# Substitutions in a nanobody against a HicB-like antitoxin

The starting design is a 115-residue nanobody modelled across the strands and helices of a bacterial HicB-like antitoxin domain-containing protein.

Target sequence: MKDKYIIDNLPKEYVLNEPLIVTVEHSSKDDFIACFYDVNIYGYGDTISEALDDLKELMIDQLEFLLKEKEQVILGLTPQKQLDVLCRHIRKRSVS

Starting design: QVQLVESGGGLVQAGGSLRLSCAASGFTISKGQTYWYRQAPGKEREWVAAIVGPGGNTEYADSVKGRFTISRDNAKNTVYLQMNSLKPEDTAVYYCYVLYKGPYWGQGTQVTVSA

Here is the predicted structure of the unmutated complex.
Amino acid sequence: MKDKYIIDNLPKEYVLNEPLIVTVEHSSKDDFIACFYDVNIYGYGDTISEALDDLKELMIDQLEFLLKEKEQVILGLTPQKQLDVLCRHIRKRSVS
Amino acid sequence: QVQLVESGGGLVQAGGSLRLSCAASGFTISKGQTYWYRQAPGKEREWVAAIVGPGGNTEYADSVKGRFTISRDNAKNTVYLQMNSLKPEDTAVYYCYVLYKGPYWGQGTQVTVSA
């Protein structure tokens, strides 16, 4: 079973540029998988909310890793595409 | 507790083959998105290959396309990197990196390709 869900917030200092539509699937081994297919990031949980929260955490973990990696090396094709898509959706919260 | 252990490295002559393994414990490897990275002496780390998504789609860096094959054996909870037609420039420590409920790195396995 697949259903569409909207995430409209992210942890830490990060925000979404626009609400993001993701898919939640029911796994035969886990209850729920939240899928952001564009970047191949998948969150898992016993509830839909837990899966979505896990997905948000992993999106940020990978974004931070790739931004740091990019400072040191030229990324390969797959990591670069992943970073490009994540940056299109995510920014740091503006502070004053 | 998630752990990743690489194995299968060693010394091989140019033109030879090796198969690296990334064995997972504490989670099901097919739920993770697995990447192979390598770091040669005096050089920066570089991405080599990936196996991603529920279908296990594979992607490769240009420098290894046609020579390396990434695969997954769910029964053994292991991701493999089959490396054929090895060249001296493939000499590096090879790491598996898995994204599943956090990022995890293995300890690395040395591959040395002699002329």
């Amino acid at each position: 079973m697949k259903d569409k869900y909207i995430i409209d917030n992210l942890p830490k200092e990060y925000v979404l540029n626009e609400p993001l539509i993701v898919t939640v699937e029911h796994s035969s081994k886990d209850d729920f998988i939240a899928c952001f297919y564009d970047v191949n990031i998948y969150g898992y949980g016993d509830t839909i909310s837990e899966a979505l929260d896990d997905l948000k955490e992993l999106m940020i973990d990978q974004l931070e890793f790739l931004l740091k990696e990019k400072e040191q090396v030229i990324l390969g094709l797959t990591p670069q595409k992943q970073l490009d898509v994540l940056c299109r959706h995510i920014r740091k919260r503006s502070v004053s | 507790q998630v752990q990743l252990v690489e194995s299968g490295g060693g010394l091989v002559q140019a033109g030879g083959s090796l198969r690296l393994s990334c064995a997972a414990s504490g989670f099901t490897i097919s739920k993770g998105q697995t990447y192979w990275y390598r770091q040669a002496p005096g050089k920066e780390r570089e991405w080599v290959a990936a196996i991603v998504g529920p279908g296990g789609n594979t992607e490769y860096a240009d420098s290894v396309k046609g020579r390396f094959t990434i695969s997954r054996d769910n029964a053994k909870n292991t991701v493999y990197l089959q490396m054929n037609s090895l060249k001296p420039e493939d000499t590096a420590v090879y790491y598996c990196y898995v994204l599943y409920k956090g990022p995890y790195w293995g300890q690395g396995t040395q591959v040395t390709v002699s002329a």

Residues are numbered sequentially along each chain, without an antibody numbering scheme. The binder's CDR1 and CDR2 loops lie along a target strand carrying N40, Y42 and Y44, while CDR3 reaches the target helix bearing D54, L58, D61, Q62 and F65. The framework joins in: binder Y37 and W105 rest against target F65, binder R45 forms a salt bridge with target E69, and binder W47 covers target G76, T78 and P79.

All structures and changes in binding described here are computed, not measured. Substitutions are always in the binder, and each variant is compared with the parent sequence, the best design up to that point.

## Variant 1: G53S/Y100F

Binder G53 in CDR2 grazes target Y42, and binder Y100 in CDR3 grazes target L58. What is the predicted binding consequence of G53S/Y100F?

Result: Decline, and a large one. No reliable pose emerges, so contacts cannot explain it. Serine may crowd a turn that suits glycine, but the two substitutions are not separated here.

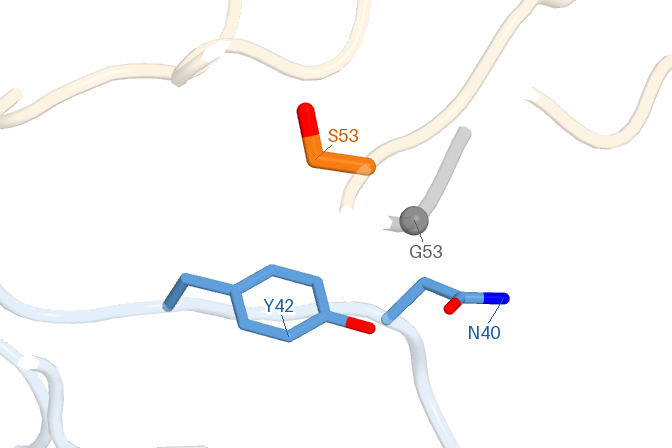
G53S near target N40 and Y42, with the variant laid onto the earlier pose; in close-ups the old side chain is gray, the new one orange and target residues blue. Here and below, any dashes link polar atoms that lie close in one sampled model; the description keeps to bonds found in a majority of the models.

## Variant 2: K31Y/K101I

Binder K31 in CDR1 leans on target Y44. Binder K101 in CDR3 hydrogen-bonds to that residue's backbone and forms a salt bridge with target D54. Would dropping K31Y/K101I from the panel mean missing a better binder?

Result: No, drop it; predicted binding falls sharply. The complex cannot be modelled with confidence. Removing two positive charges beside an acidic part of the target is a plausible cause.

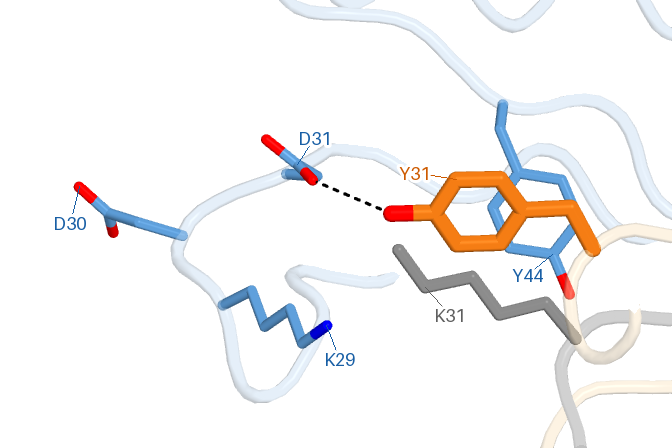
K31Y beside target K29, D30, D31 and Y44.

## Variant 3: Y35K/Y97W

Binder Y35 in CDR1 hydrogen-bonds to target Q82. Binder Y97 in CDR3 hydrogen-bonds to target Q62 and lies against both Q62 and F65. Does Y35K/Y97W favour or disfavour binding?

Result: It strongly disfavours predicted binding, leaving no dependable pose. Lysine may bury a charge, and tryptophan is bulkier than tyrosine and lacks its hydroxyl; either could be responsible.

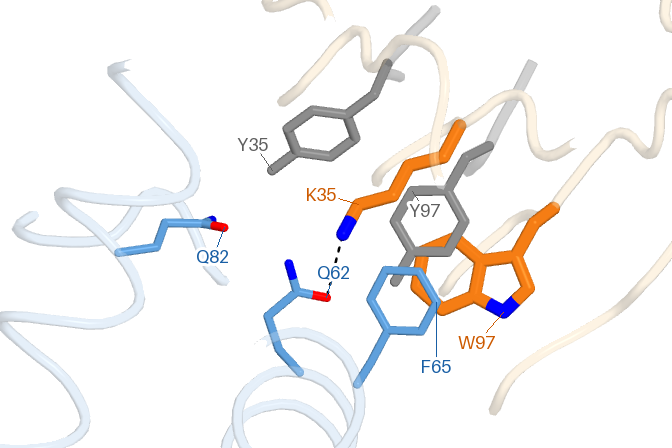
Y35K/Y97W with target Q62, F65 and Q82.

## Variant 4: G55E/Y100F

Binder G55 in CDR2 has no lasting target contact, and binder Y100 only brushes target L58. Does G55E/Y100F make the nanobody a weaker binder?

Result: No, it is predicted to be a stronger one, and G55E/Y100F becomes the parent sequence. E55 finds no regular partner and F100 still brushes target L58, although binder Q33 gains contact with target I41. These contacts do little to explain the gain. Since Y100F is tolerated here, G53S is the likelier culprit in variant 1.

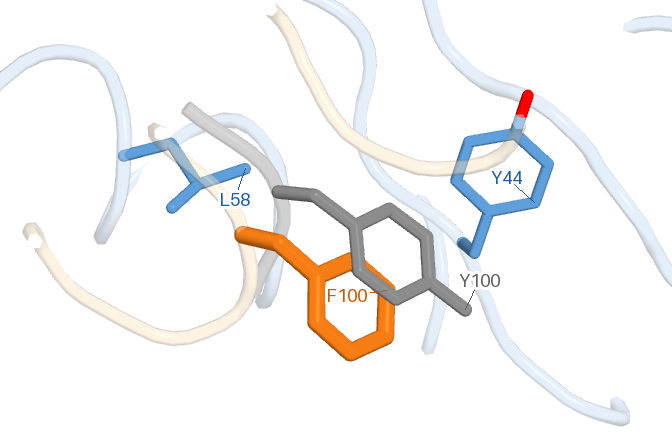
Y100F near target Y44 and L58.

## Variant 5: F100L/P103Q

In CDR3, binder F100 skims target L58 and binder P103 sits against target D61. Statement: F100L/P103Q would impair recognition of the target. True?

Result: Not true; predicted recognition improves, and both substitutions enter the parent sequence. L100 settles against target Y44, while Q103 keeps the contact with target D61 and hydrogen-bonds to its backbone. Binder K101 trades its salt bridge with target D54 for contact with target Y44. Glutamine offers a hydrogen-bond donor that proline lacks, which may help, though this variant alone cannot assign the credit.

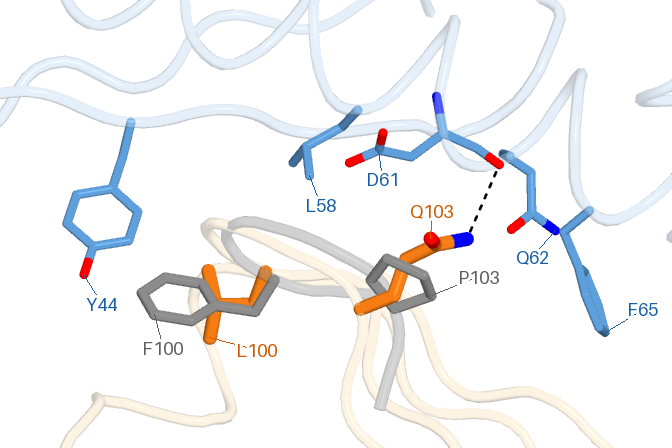
F100L/P103Q among target Y44, L58, D61, Q62 and F65.

## Variant 6: Y97I/L99M

Binder Y97 bonds to target Q62 and rests on target F65, while binder L99, also in CDR3, nestles among target I41, L58 and Q62. What verdict describes the predicted effect of Y97I/L99M?

Result: Decline, by a wide margin. I97 hardly reaches target F65, and M99 moves to target D61, Q62 and F65. Binder Y35 picks up a bond to target Q62, but binder Q33 and V52 lose target Y42. The binder seems to shift toward the helix at the strand's expense.

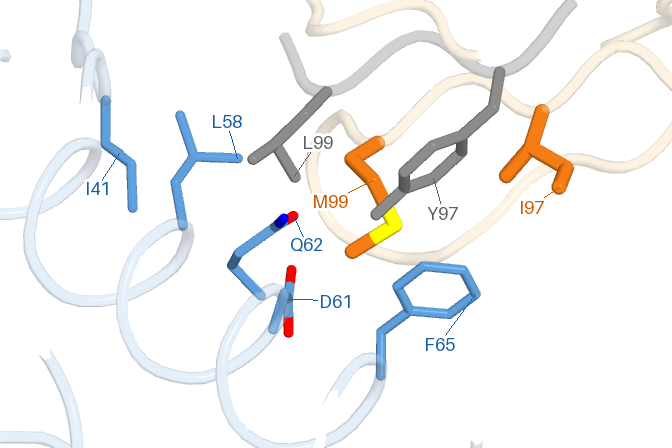
Y97I/L99M with target I41, L58, D61, Q62 and F65.

## Variant 7: Y97N

Binder Y97 presents its ring to target F65 and a hydrogen bond to target Q62. Would leaving out Y97N mean missing a better binder?

Result: No; predicted binding declines. N97 holds no consistent contact, and binder Q103 and K101 lose target D61 and D54, respectively. Asparagine can form hydrogen bonds but is probably too short to stand in for tyrosine.

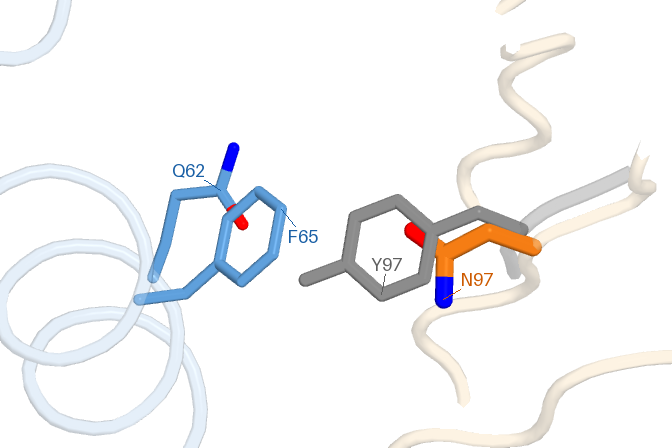
Y97N beside target Q62 and F65.

## Variant 8: Q103G

Binder Q103 lies against target D61 and hydrogen-bonds to its backbone. Is Q103G favourable or unfavourable for binding?

Result: It is predicted to be very unfavourable. G103 has no stable contact. Binder G102 bonds to target D61 instead, but binder Q33 loses its packing against target I41 and Y42, and binder K101 its bond to target Y44. Removing the side chain probably loosens CDR3 and unsettles the wider interface.

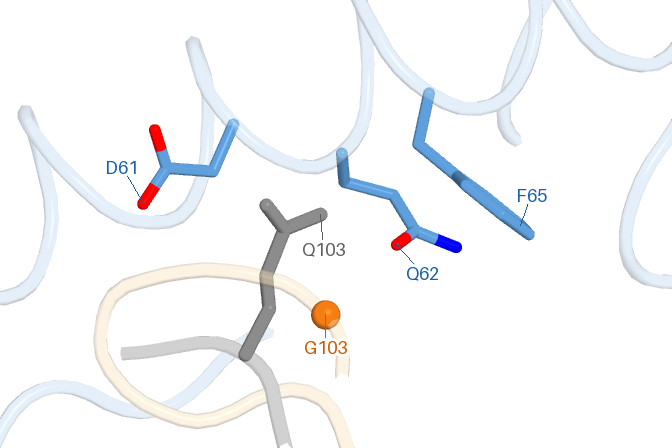
Q103G near target D61, Q62 and F65.

## Variant 9: N57V/E59S

In CDR2, binder N57 lightly touches target Y42 and binder E59 rests against target T78. Does N57V/E59S weaken binding?

Result: Yes, binding is predicted to be weaker. V57 makes no lasting contact, while S59 hydrogen-bonds to target T78. Binder K31 gains a hydrogen bond to target Y44 as binder K101 loses its packing there. The contacts give no clear cause, but new hydrogen bonds evidently do not guarantee a better prediction.

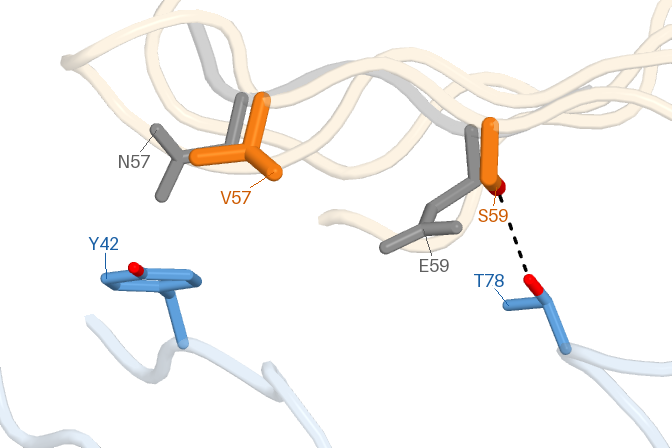
N57V/E59S with target Y42 and T78.

## Variant 10: V52M/G53F

Binder V52 in CDR2 contacts target N40 and Y42, and its neighbour G53 just reaches target Y42. Statement: V52M/G53F would impair recognition. True?

Result: True; predicted recognition is severely impaired, and no trustworthy pose is found. As in variant 1, losing glycine 53 may distort or crowd the turn, though methionine could also contribute.

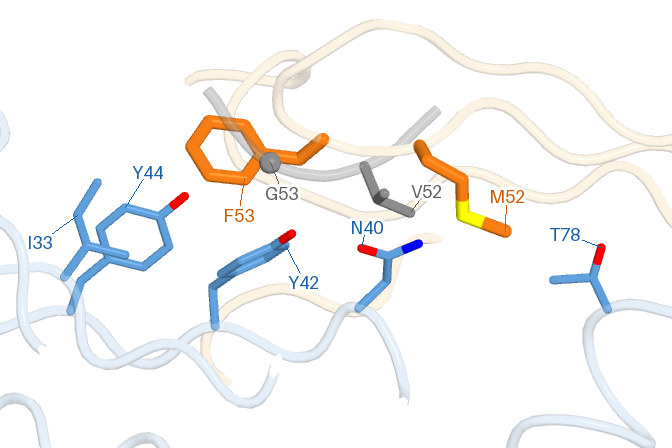
V52M/G53F among target I33, N40, Y42, Y44 and T78.

## Variant 11: Y35M/G53P

Binder Y35 hydrogen-bonds to target Q82, and binder G53 sits at the edge of target Y42. How is Y35M/G53P expected to change binding?

Result: Decline. M35 only grazes target T78, P79 and Q82. P53 lies against target Y42 and bonds to it through the backbone, while binder Q33 leaves target I41 and Y42 for N40 and Q82. Position 53 can therefore hold a side chain; the cost may come from the missing tyrosine hydroxyl or the displaced Q33.

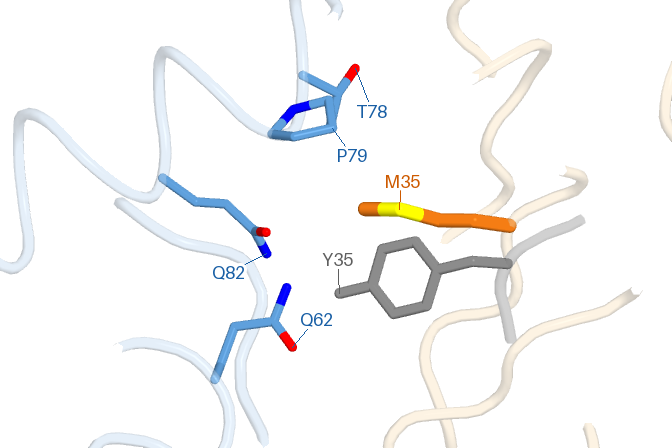
Y35M beside target Q62, T78, P79 and Q82.

## Variant 12: V52K/Q103Y

Binder V52 rests on target N40 and Y42, and binder Q103 bonds to the backbone of target D61. If V52K/Q103Y is dropped, is a better binder lost?

Result: No; predicted binding is far poorer, with no convincing pose. Lysine may put a charge where nonpolar packing is preferred, and tyrosine may not reproduce glutamine's hydrogen bond. Their shares are unknown.

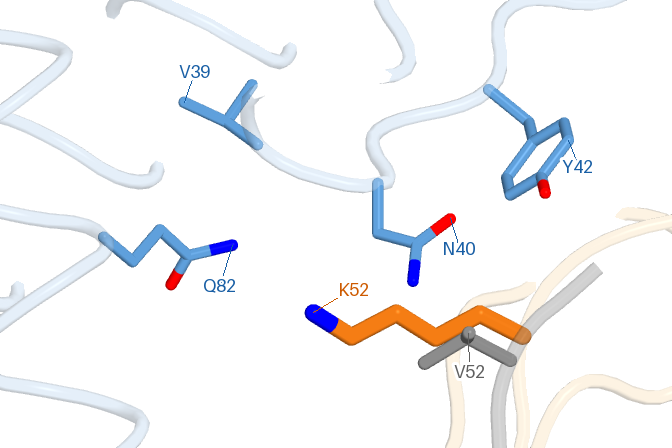
V52K near target V39, N40, Y42 and Q82.

## Variant 13: Y97L/L100K

Binder Y97 engages target Q62 and F65, and binder L100 leans on target Y44. Does Y97L/L100K favour or disfavour binding?

Result: It disfavours predicted binding. L97 keeps target F65 but cannot hydrogen-bond through its side chain, and K100 forms a salt bridge with target D54. Binder Q33 loses target Y42, and binder L99 loses target L58. The new charge pair apparently fails to offset a shift resembling that in variant 6.

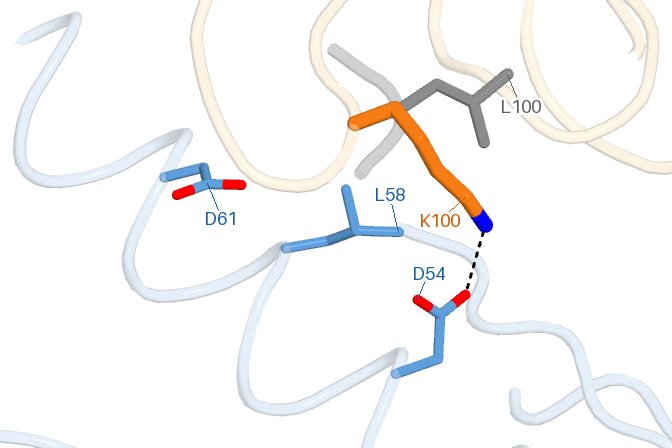
L100K with target D54, L58 and D61, the old binder laid onto the new pose.

## Variant 14: L99T

Binder L99 fits between target I41 on the strand and target L58 and Q62 on the helix. Does L99T make a weaker binder?

Result: Yes, a much weaker one in the prediction, with no reliable pose. Threonine is shorter and more polar than leucine, so it probably leaves this largely hydrophobic recess underfilled.

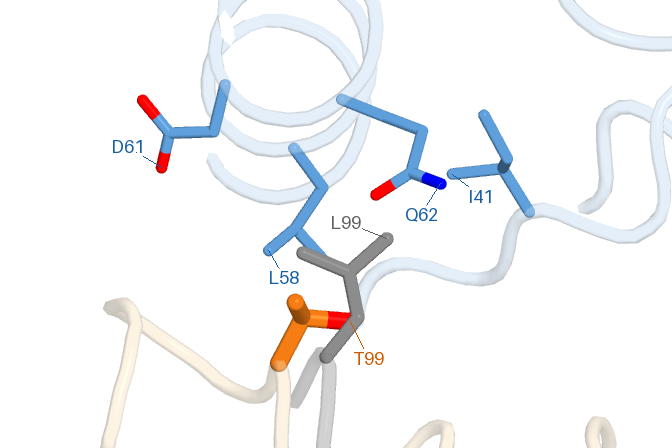
L99T among target I41, L58, D61 and Q62.

## Variant 15: Y97G

The side chain of binder Y97 spans target Q62 and F65. Statement: Y97G would impair recognition. True?

Result: True; predicted recognition suffers greatly. G97 keeps no regular contact, binder Y35 loses target Q82, and binder Y37 loses target F65. Binder E44 slides from target V73 to I74 and G76. The tyrosine seems to hold the surrounding interface in place.

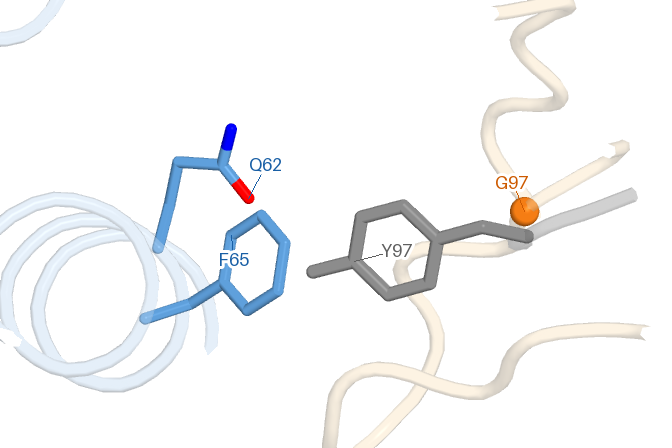
Y97G beside target Q62 and F65.

## Variant 16: Q103F

Binder Q103 touches target D61 and bonds to its backbone. What verdict sums up the predicted effect of Q103F?

Result: Decline, a steep one. F103 lies against target F65 instead of D61, and binder K101 loses both its bond to and its packing against target Y44. Since glycine also fares badly, polar chemistry and fit probably matter more here than bulk.

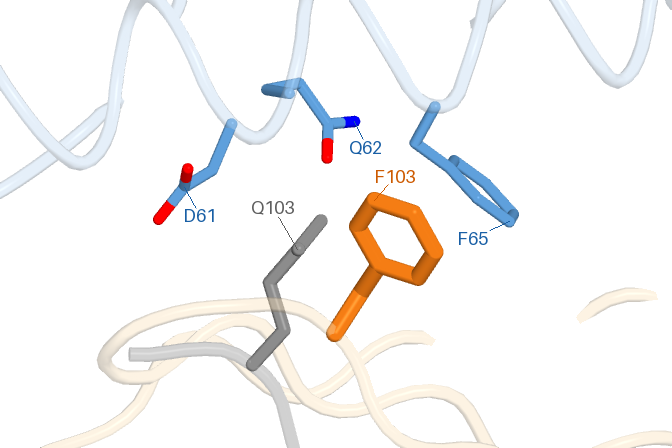
Q103F near target D61, Q62 and F65.

## Variant 17: L100F

Binder L100 lies against the ring of target Y44. Would omitting L100F mean missing a better binder?

Result: No, it is predicted to bind about the same, and the parent sequence keeps leucine. F100 also contacts target Y44. Binder K101 regains its salt bridge with target D54, while binder V52 loses target Y42. Either hydrophobic side chain seems to serve, which points to P103Q as the main source of the gain in variant 5.

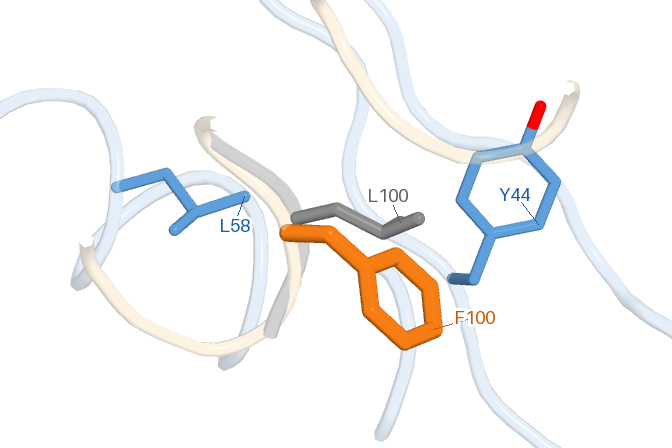
L100F with target Y44 and L58.

## Variant 18: V52F

Binder V52 sits against target N40 and Y42. Does V52F favour or disfavour binding?

Result: It favours predicted binding and joins the parent sequence. F52 keeps target N40 and exchanges target Y42 for T78. The larger ring probably fills space between the strand and that helix. Size alone at position 52 is thus unlikely to explain variants 10 and 12, each of which carries another substitution.

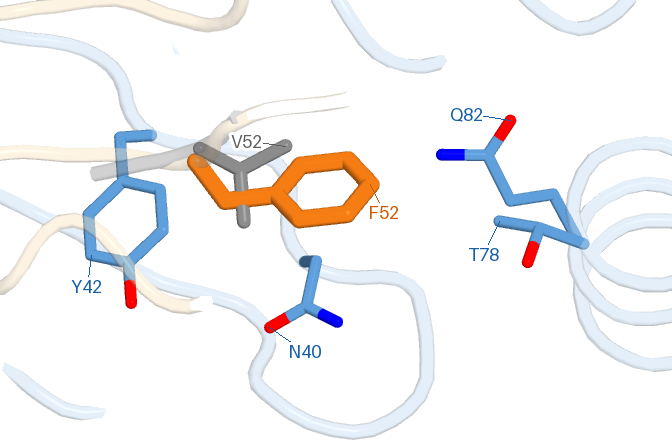
V52F among target N40, Y42, T78 and Q82.

## The final design and what the target wants

The best design is variant 18, which differs from the start by V52F/G55E/Y100L/P103Q. Its interface is modelled with confidence, and its predicted binding is far better than that of the starting design.

Final sequence: QVQLVESGGGLVQAGGSLRLSCAASGFTISKGQTYWYRQAPGKEREWVAAIFGPEGNTEYADSVKGRFTISRDNAKNTVYLQMNSLKPEDTAVYYCYVLLKGQYWGQGTQVTVSA

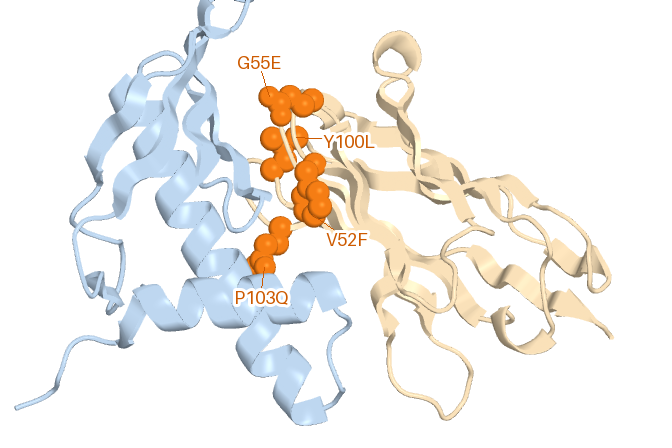
The whole final complex, with the target pale blue, the binder pale orange and the side chains that differ from the start as orange spheres.

Along the target's helix, the predictions favour three binder side chains. Y97 supplies a ring for target F65 and a hydrogen bond to target Q62, L99 fills the recess at target I41 and L58, and Q103 bonds to the backbone of target D61. Binder Y37, W105, R45 and W47 provide framework contacts around them, although these positions are never varied.

Toward the strand, the predictions favour phenylalanine at binder position 52 for target N40 and T78, and leucine or phenylalanine at position 100 for target Y44. Binder Q33 holds target I41 and Y42, a grip that loosens in several poorer variants. In the final model, binder K31 and E55 form salt bridges with target D31 and K2, and binder K101 contacts target Y44 and D54. These charges look worth keeping, as do binder Y35 and G53, though none is tested alone.

The predictions argue against shrinking binder Y97, putting threonine at position 99, or replacing Q103 with glycine or phenylalanine. They also discourage gaining one hydrogen bond or salt bridge at the cost of the fit that lets the binder hold strand and helix together.